The starting design is a 126-residue nanobody (VHH) set against the phosphocarrier protein HPr from Bacillota. It lies across an acidic helix of the target and reaches over to the strand at the target's N terminus.

Target sequence: MKEVVYMIVNRLGIHARPAAEIAKIASKYDCDVNLLGNNKQANAKSLLMIMALGIKNGQEVTIAVNGPDEDKAIEALDVLISNNFYED

Starting nanobody: QVQLVESGGALVQPGGSLRLSCAASGFTFSIYVMRWYRQAPGKEREWVAAIIIGTGSTTYEDSVKGRFTISRDDARNTVYLQMNSLKPEDTAVYYCAARERLYDPGDRLYYGPMHWGQGTQVTVSS

The two are predicted to dock like this:
């Protein structure tokens, strides 16, 4: 299992578009992917659960991965998040 | 100090192949993820491929899967990008990037800052 903490710096936080990108990436990999924030946990393969966390600009989120593909999953998510969720 | 030097960029015809190299120095290669990015004129830089040096694990952007292969030579601290079946839309400056991956007690993983090479131009044109 691996965990990484990110400060969310995009202006609108984890709204529908970032949530969809996270879910798309997480769904490609054979591992559990969970987001933790606002004292809640979300299955990162579910767009709706991610949005329900309500993560805003300036808040932290923890990404927890566990399974055979955990290294691939967290690497792909780091690419997405370090590029501010790609706008286009 | 971290240094990344790309080479191998060229003009090639559609359907052609090209191998890019990224020579790395100034750091402990085994604890890094190495990445290729590309930037076409007027577009934002986009991620292409990655290899976690310590494990050999690779990941690819969807549009290059099956055409591009990232690999490494640990003895030379070098990463390669083998590009096959090249298309005009692969035209870009290709950048090597390096990012440290550190483990903390527990299962915490920390990424270091991104280090960039100068880029090498790939042009796919008939």

Residues are numbered sequentially along each chain, without an antibody numbering scheme. All structures and outcomes here come from a computational model and, though plausible, have not been checked by experiment.

Along the helix, the nanobody's R35 forms salt bridges with target E75 and D78, its R99 with D78, and its R101 with D71. Binder V33 and A50 rest against target E75, while binder I52, T59 and W47 meet target D71, K72 and V79, respectively. Framework residue D62 pairs with target K28. CDR3 covers the strand, where binder D107 and L109 make backbone hydrogen bonds to target E3. This design is the first baseline, and any variant that outranks the baseline replaces it.

Round 1 makes the substitution Y103D in CDR3, where the tyrosine lies against target K2. The variant ranks far lower, and the model cannot place it reliably. Although aspartate could in principle pair with lysine, it probably lacks the reach and nonpolar surface to cover the hydrocarbon stem of K2.

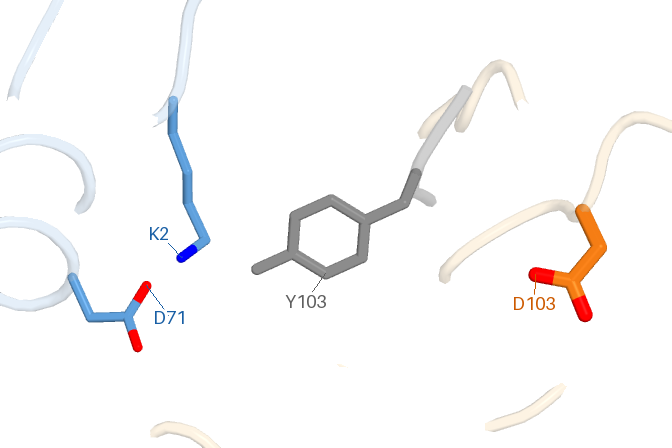
Y103D laid onto the baseline pose near target K2 and D71, with the old side chain in gray, the new one in orange and target residues in blue. Only one of the repeated predictions is pictured each time, with dashes for its possible hydrogen bonds; the description keeps to bonds found in a majority of the models.

Round 2 replaces the same tyrosine, still resting on target K2, through Y103P. This also ranks far below the baseline, with no dependable arrangement of the complex. Proline is nonpolar, but it projects only a short way and restricts the backbone, so it may both lose the contact and bend the loop. Y103 stays.

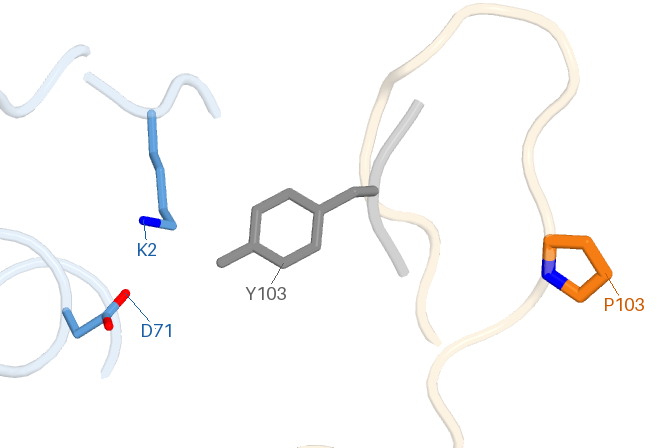
Y103P laid onto the baseline pose, beside target K2 and D71.

Round 3 combines A50R and I52Y in CDR2 with R108G in CDR3. The alanine touches target E75, the isoleucine touches target D71, and the arginine forms a salt bridge with target E3. The combination ranks far lower and yields no trustworthy contacts. Two larger side chains may crowd the helix while glycine gives up a charge pair, but these effects cannot be separated.

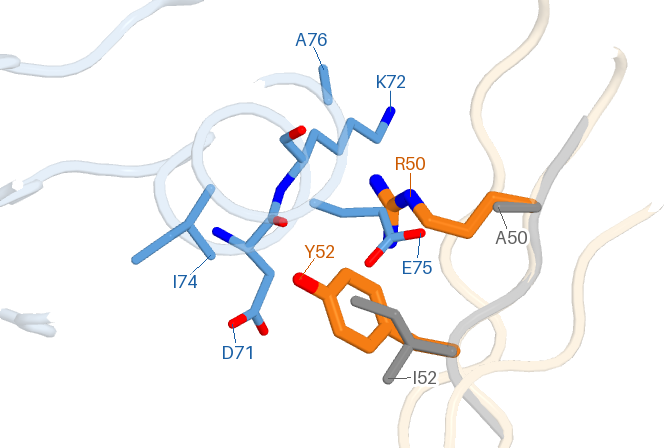
A50R and I52Y on the baseline pose, facing target D71, K72, I74, E75 and A76.

In round 4, R99K changes the CDR3 arginine that pairs with target D78. The variant ranks far higher and becomes the baseline. Lysine keeps that salt bridge and, in the new baseline, also hydrogen bonds to target S82. Its smaller charged tip may fit this spot better than the broad guanidinium group, though such similar contacts do not fully explain so large a gain.

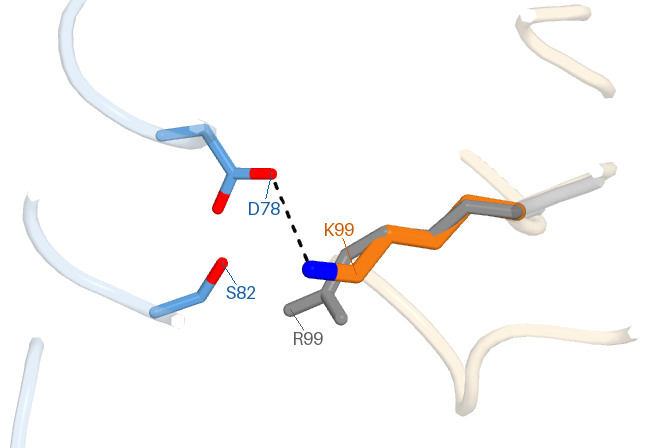
R99K with target D78 and S82.

Round 5 introduces T55V, T58L and L109F. The two CDR2 threonines only graze target D71 and K72, respectively, whereas the leucine sits against target V4 and I74 and bonds through its backbone to E3. The result ranks far lower, and its position on the target is uncertain. Phenylalanine may be too bulky for the space between strand and helix, although either CDR2 change could also be responsible.

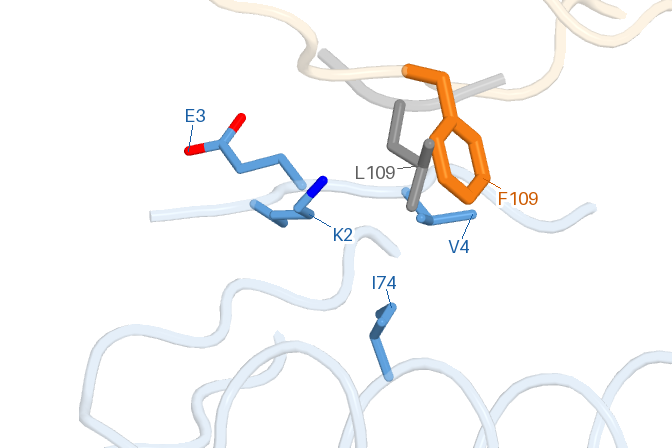
L109F among target K2, E3, V4 and I74.

Round 6 tries Y103L. In the current baseline, the tyrosine leans on target K2 and hydrogen bonds to the backbone of target M1. Leucine ranks higher and is carried forward with K99. It keeps the K2 contact without the hydrogen bond, and nearby binder L109 trades its contact with target V4 for one with K2. Taken with the aspartate and proline variants, this suggests that position 103 needs a sizeable nonpolar surface but no aromatic ring.

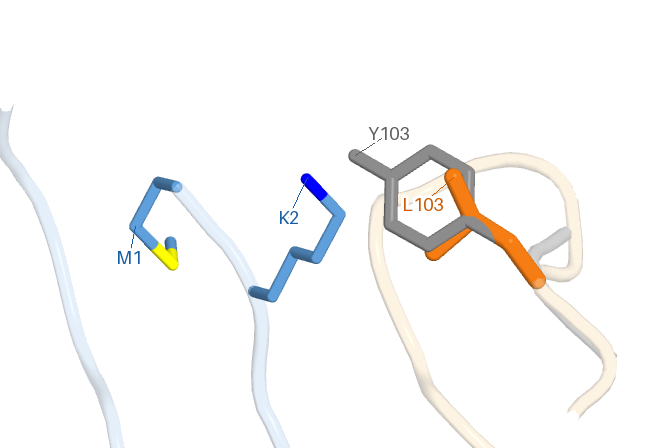
Y103L next to target M1 and K2.

Round 7 brings together R35T, L109M and Y111F. The arginine bridges target E75 and D78, the leucine side chain meets target K2 and I74, and the tyrosine lies on target V4 and D78. This variant falls far below the baseline, with no convincing placement. Losing two salt bridges is a plausible cause, but the CDR3 substitutions may contribute.

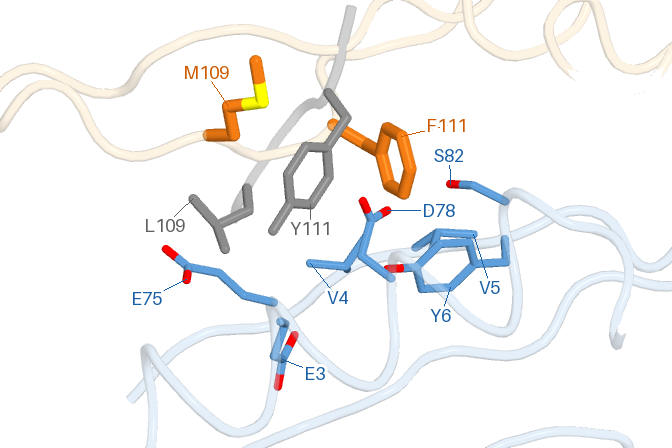
Y111F and L109M, with target strand residues E3 to Y6 and helix residues E75, D78 and S82.

Round 8 makes the single substitution I52L, at the CDR2 residue that rests on target D71. It ranks far lower, and the model no longer settles on a complex. Because leucine and isoleucine have the same size and similar hydrophobicity, shape is the likely issue. Branching next to the backbone may suit this site better than branching one carbon farther out.

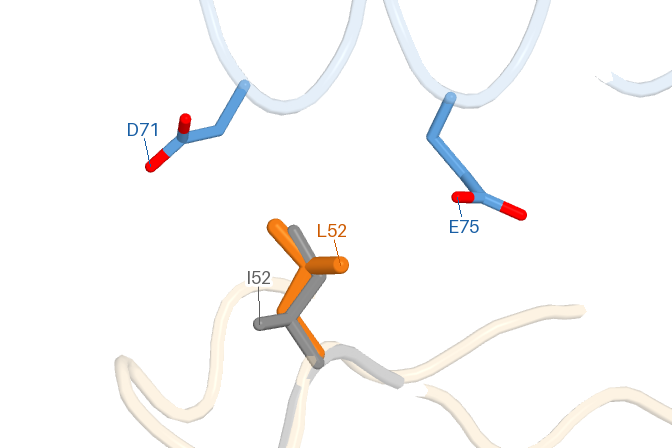
I52L overlaid on the baseline pose near target D71 and E75.

Round 9 applies S57D, K99H and D107Q. The serine brushes target D71 and K72, the lysine engages target D78 and S82, and the aspartate touches target M1 while bonding to the backbone of E3. Together they rank far lower, leaving no reliable structure to inspect. Histidine is shorter than lysine and mostly uncharged, and a new aspartate near target D71 could be repelled, but neither explanation is tested alone.

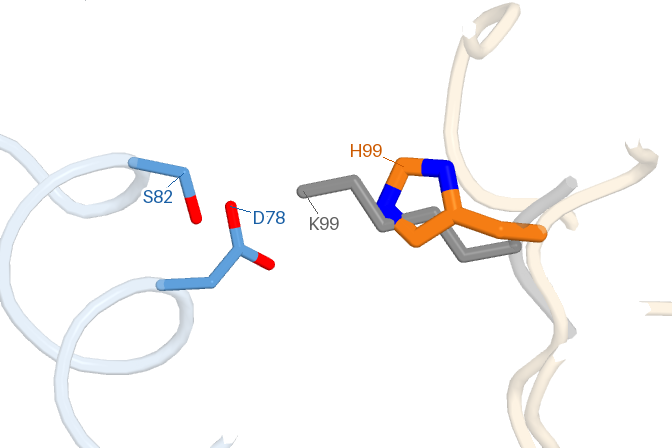
K99H on the baseline pose, opposite target D78 and S82.

Round 10 turns to CDR1 with V33L, enlarging a valine that sits against target E75. The ranking drops far below the baseline, and the variant's placement is unresolved. Binder R35 pairs with the same glutamate, so a longer side chain at position 33 might crowd that salt bridge.

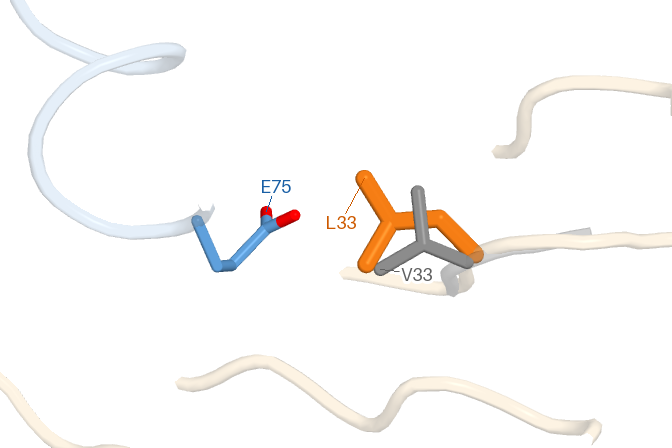
V33L laid onto the baseline pose at target E75.

Round 11 shrinks the same valine beside target E75, through V33A. Alanine likewise ranks far lower and gives no credible complex. It probably leaves a gap where the valine's methyl groups meet the glutamate. With both a larger and a smaller residue disfavored, this position appears to accept only a narrow range of sizes.

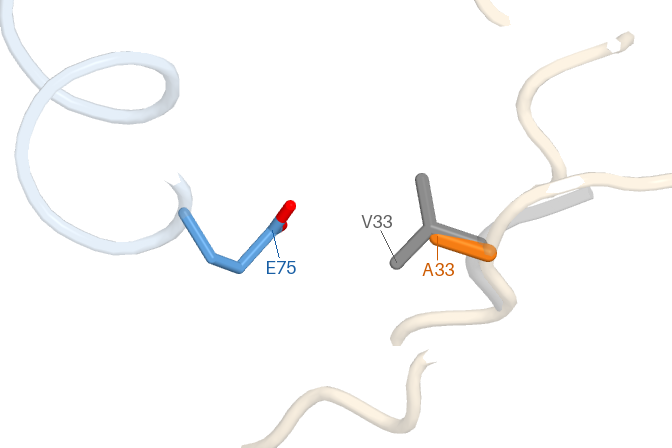
V33A laid onto the baseline pose at target E75.

Round 12 combines V33T, L109I and Y111F. Beforehand, the valine contacts target E75, the leucine target K2, E3 and I74, and the tyrosine target V4 and D78. The variant ranks higher, and all three substitutions enter the baseline.

Binder T33 still lies against target E75 and now hydrogen bonds to it, offering a hydroxyl within nearly the shape of valine. Binder I109 preserves the leucine's contacts, including the backbone bond, and F111 adds target I74 to the tyrosine's partners. The new hydrogen bond and the broader nonpolar contact may both help, but no single substitution can take the credit.

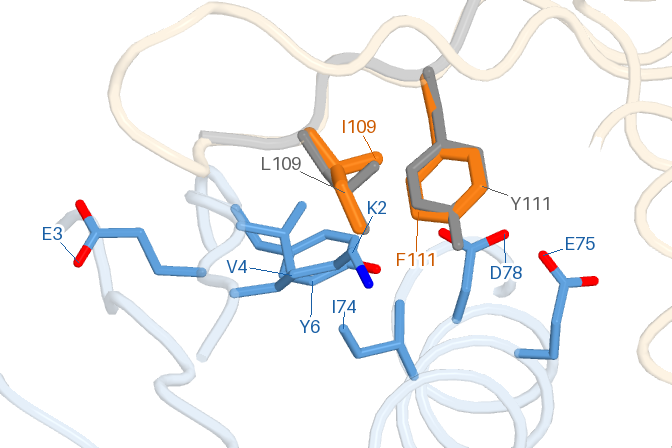
Y111F and L109I amid target K2, E3, V4, Y6, I74, E75 and D78.

Round 13 tests K99Q, at the lysine that forms a salt bridge with target D78 and a hydrogen bond with S82. Glutamine ranks far lower, and no contacts can be assigned with confidence. It can donate hydrogen bonds but carries no charge, which suggests that the ionic pairing is central to this position. K99 remains.

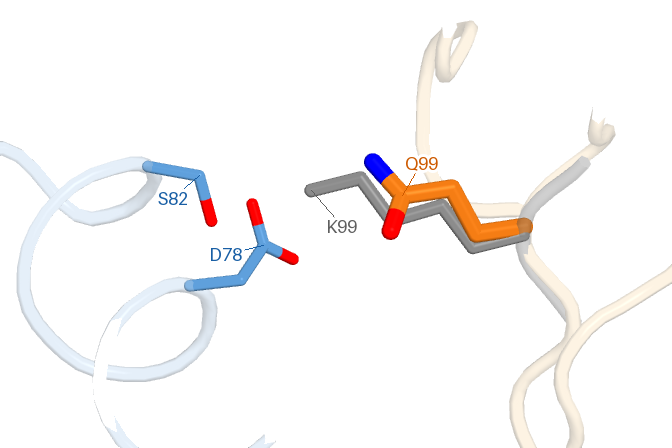
K99Q overlaid on the baseline pose with target D78 and S82.

In round 14, I52K replaces an isoleucine that now touches both target D71 and E75. The variant ranks far below the baseline and has no well-defined position on the target. Two acidic neighbors might seem to invite a lysine, but as with I52L, the compact branched shape of isoleucine appears to matter more.

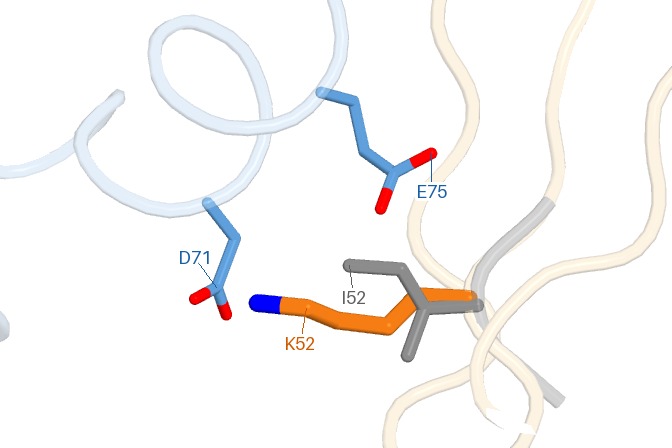
I52K on the baseline pose, beside target D71 and E75.

Round 15 makes T33H, T59W and F111R. Binder T33 hydrogen bonds to target E75, binder T59 rests on target Y29 and K72, and the phenylalanine covers target V4, I74 and D78. The set ranks far lower, without a dependable model of the complex. Rings in place of the threonines may not fit, and arginine would bring a charge onto a partly nonpolar patch. Any of these could account for the drop.

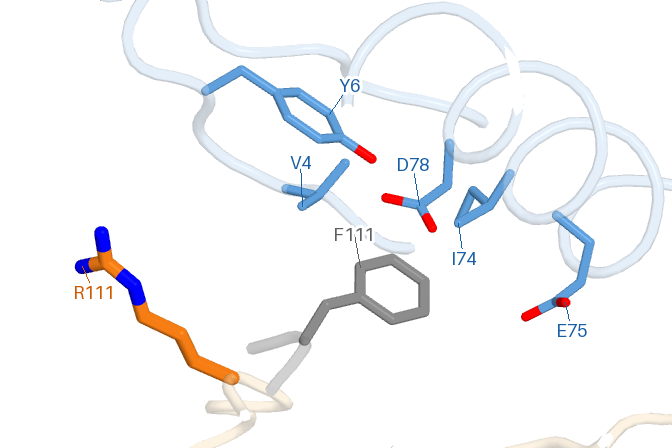
F111R laid onto the baseline pose among target V4, Y6, I74, E75 and D78.

Round 16 changes charges through T33R, I52R and R101E. The threonine and isoleucine both meet target E75, and the isoleucine also meets D71. The arginine pairs with target D71 while lying close to the like charge of target K2. The ranking is far lower and the new contacts are uncertain. Glutamate could ease the repulsion from K2 but would face the acidic D71, and the two new arginines probably overfill their sites.

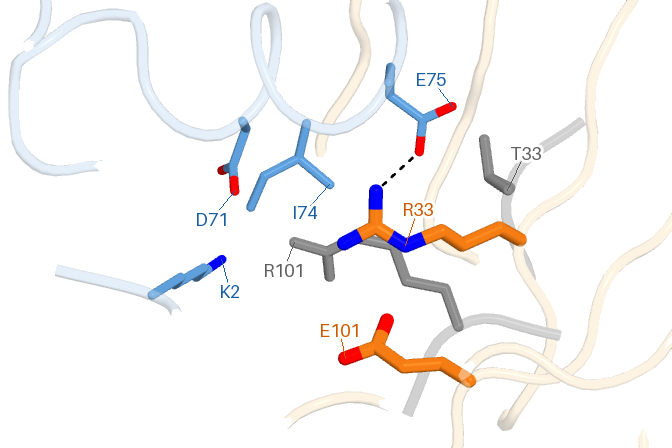
T33R and R101E with target K2, D71, I74 and E75.

Round 17 joins two reversions, K99R and I109L, to F111L. The lysine engages target D78 and S82, the isoleucine target K2, E3 and I74, and the phenylalanine target V4, I74 and D78. This variant ranks far lower and cannot be placed reliably, so the baseline stands. The result agrees with the preference for lysine in round 4, though losing the aromatic ring at position 111 may also matter.

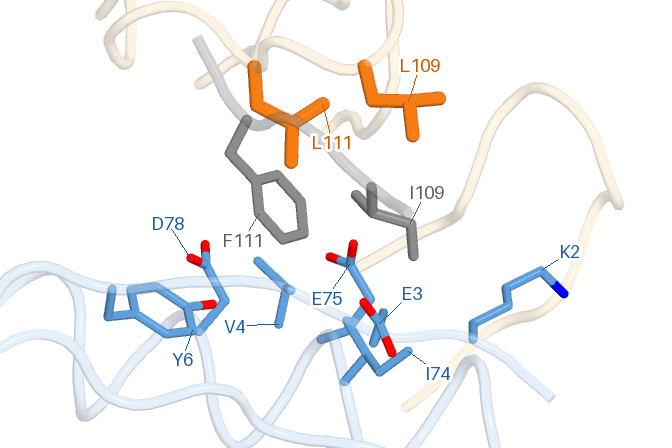
I109L and F111L on the baseline pose, near target K2, E3, V4, Y6, I74, E75 and D78.

The best design overall is the one from round 12. It carries V33T, R99K, Y103L, L109I and Y111F, ranks far higher than the start, and has a confidently predicted interface.

Final nanobody: QVQLVESGGALVQPGGSLRLSCAASGFTFSIYTMRWYRQAPGKEREWVAAIIIGTGSTTYEDSVKGRFTISRDDARNTVYLQMNSLKPEDTAVYYCAAKERLLDPGDRIYFGPMHWGQGTQVTVSS

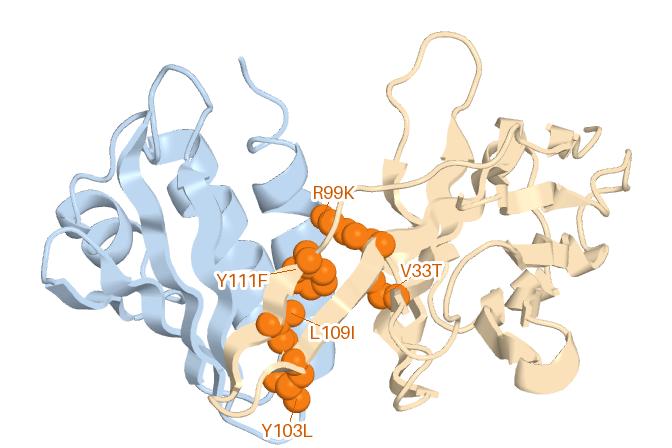
The whole final complex, with the target in pale blue, the binder in pale orange and the side chains that differ from the start as orange spheres.

The predictions favor a binder that meets the target's acidic helix with precisely placed positive charges: R35 against target E75 and D78, R101 against target D71, and K99 against target D78 and S82. The evidence is clearest at position 99, where lysine outranks both arginine and glutamine. Beside these charges, the model prefers compact side chains branched next to the backbone, with threonine or valine at binder position 33 and isoleucine at 52.

Along the target's strand, the favored design keeps backbone hydrogen bonds from binder positions 107 and 109 to target E3, with R108 pairing with the same glutamate. It also supplies nonpolar cover: leucine at 103 over target K2, isoleucine or leucine at 109 against target I74, and an aromatic ring at 111 across target V4 and D78. The preferences at 109 and 111 are less certain, since they rest on combined substitutions.

The predictions disfavor aspartate or proline at binder position 103, resizing 33, reshaping 52, and removing the charge at 99. They also give no support to adding long basic side chains simply because the helix is acidic, as a charge appears to help only where its side chain fits.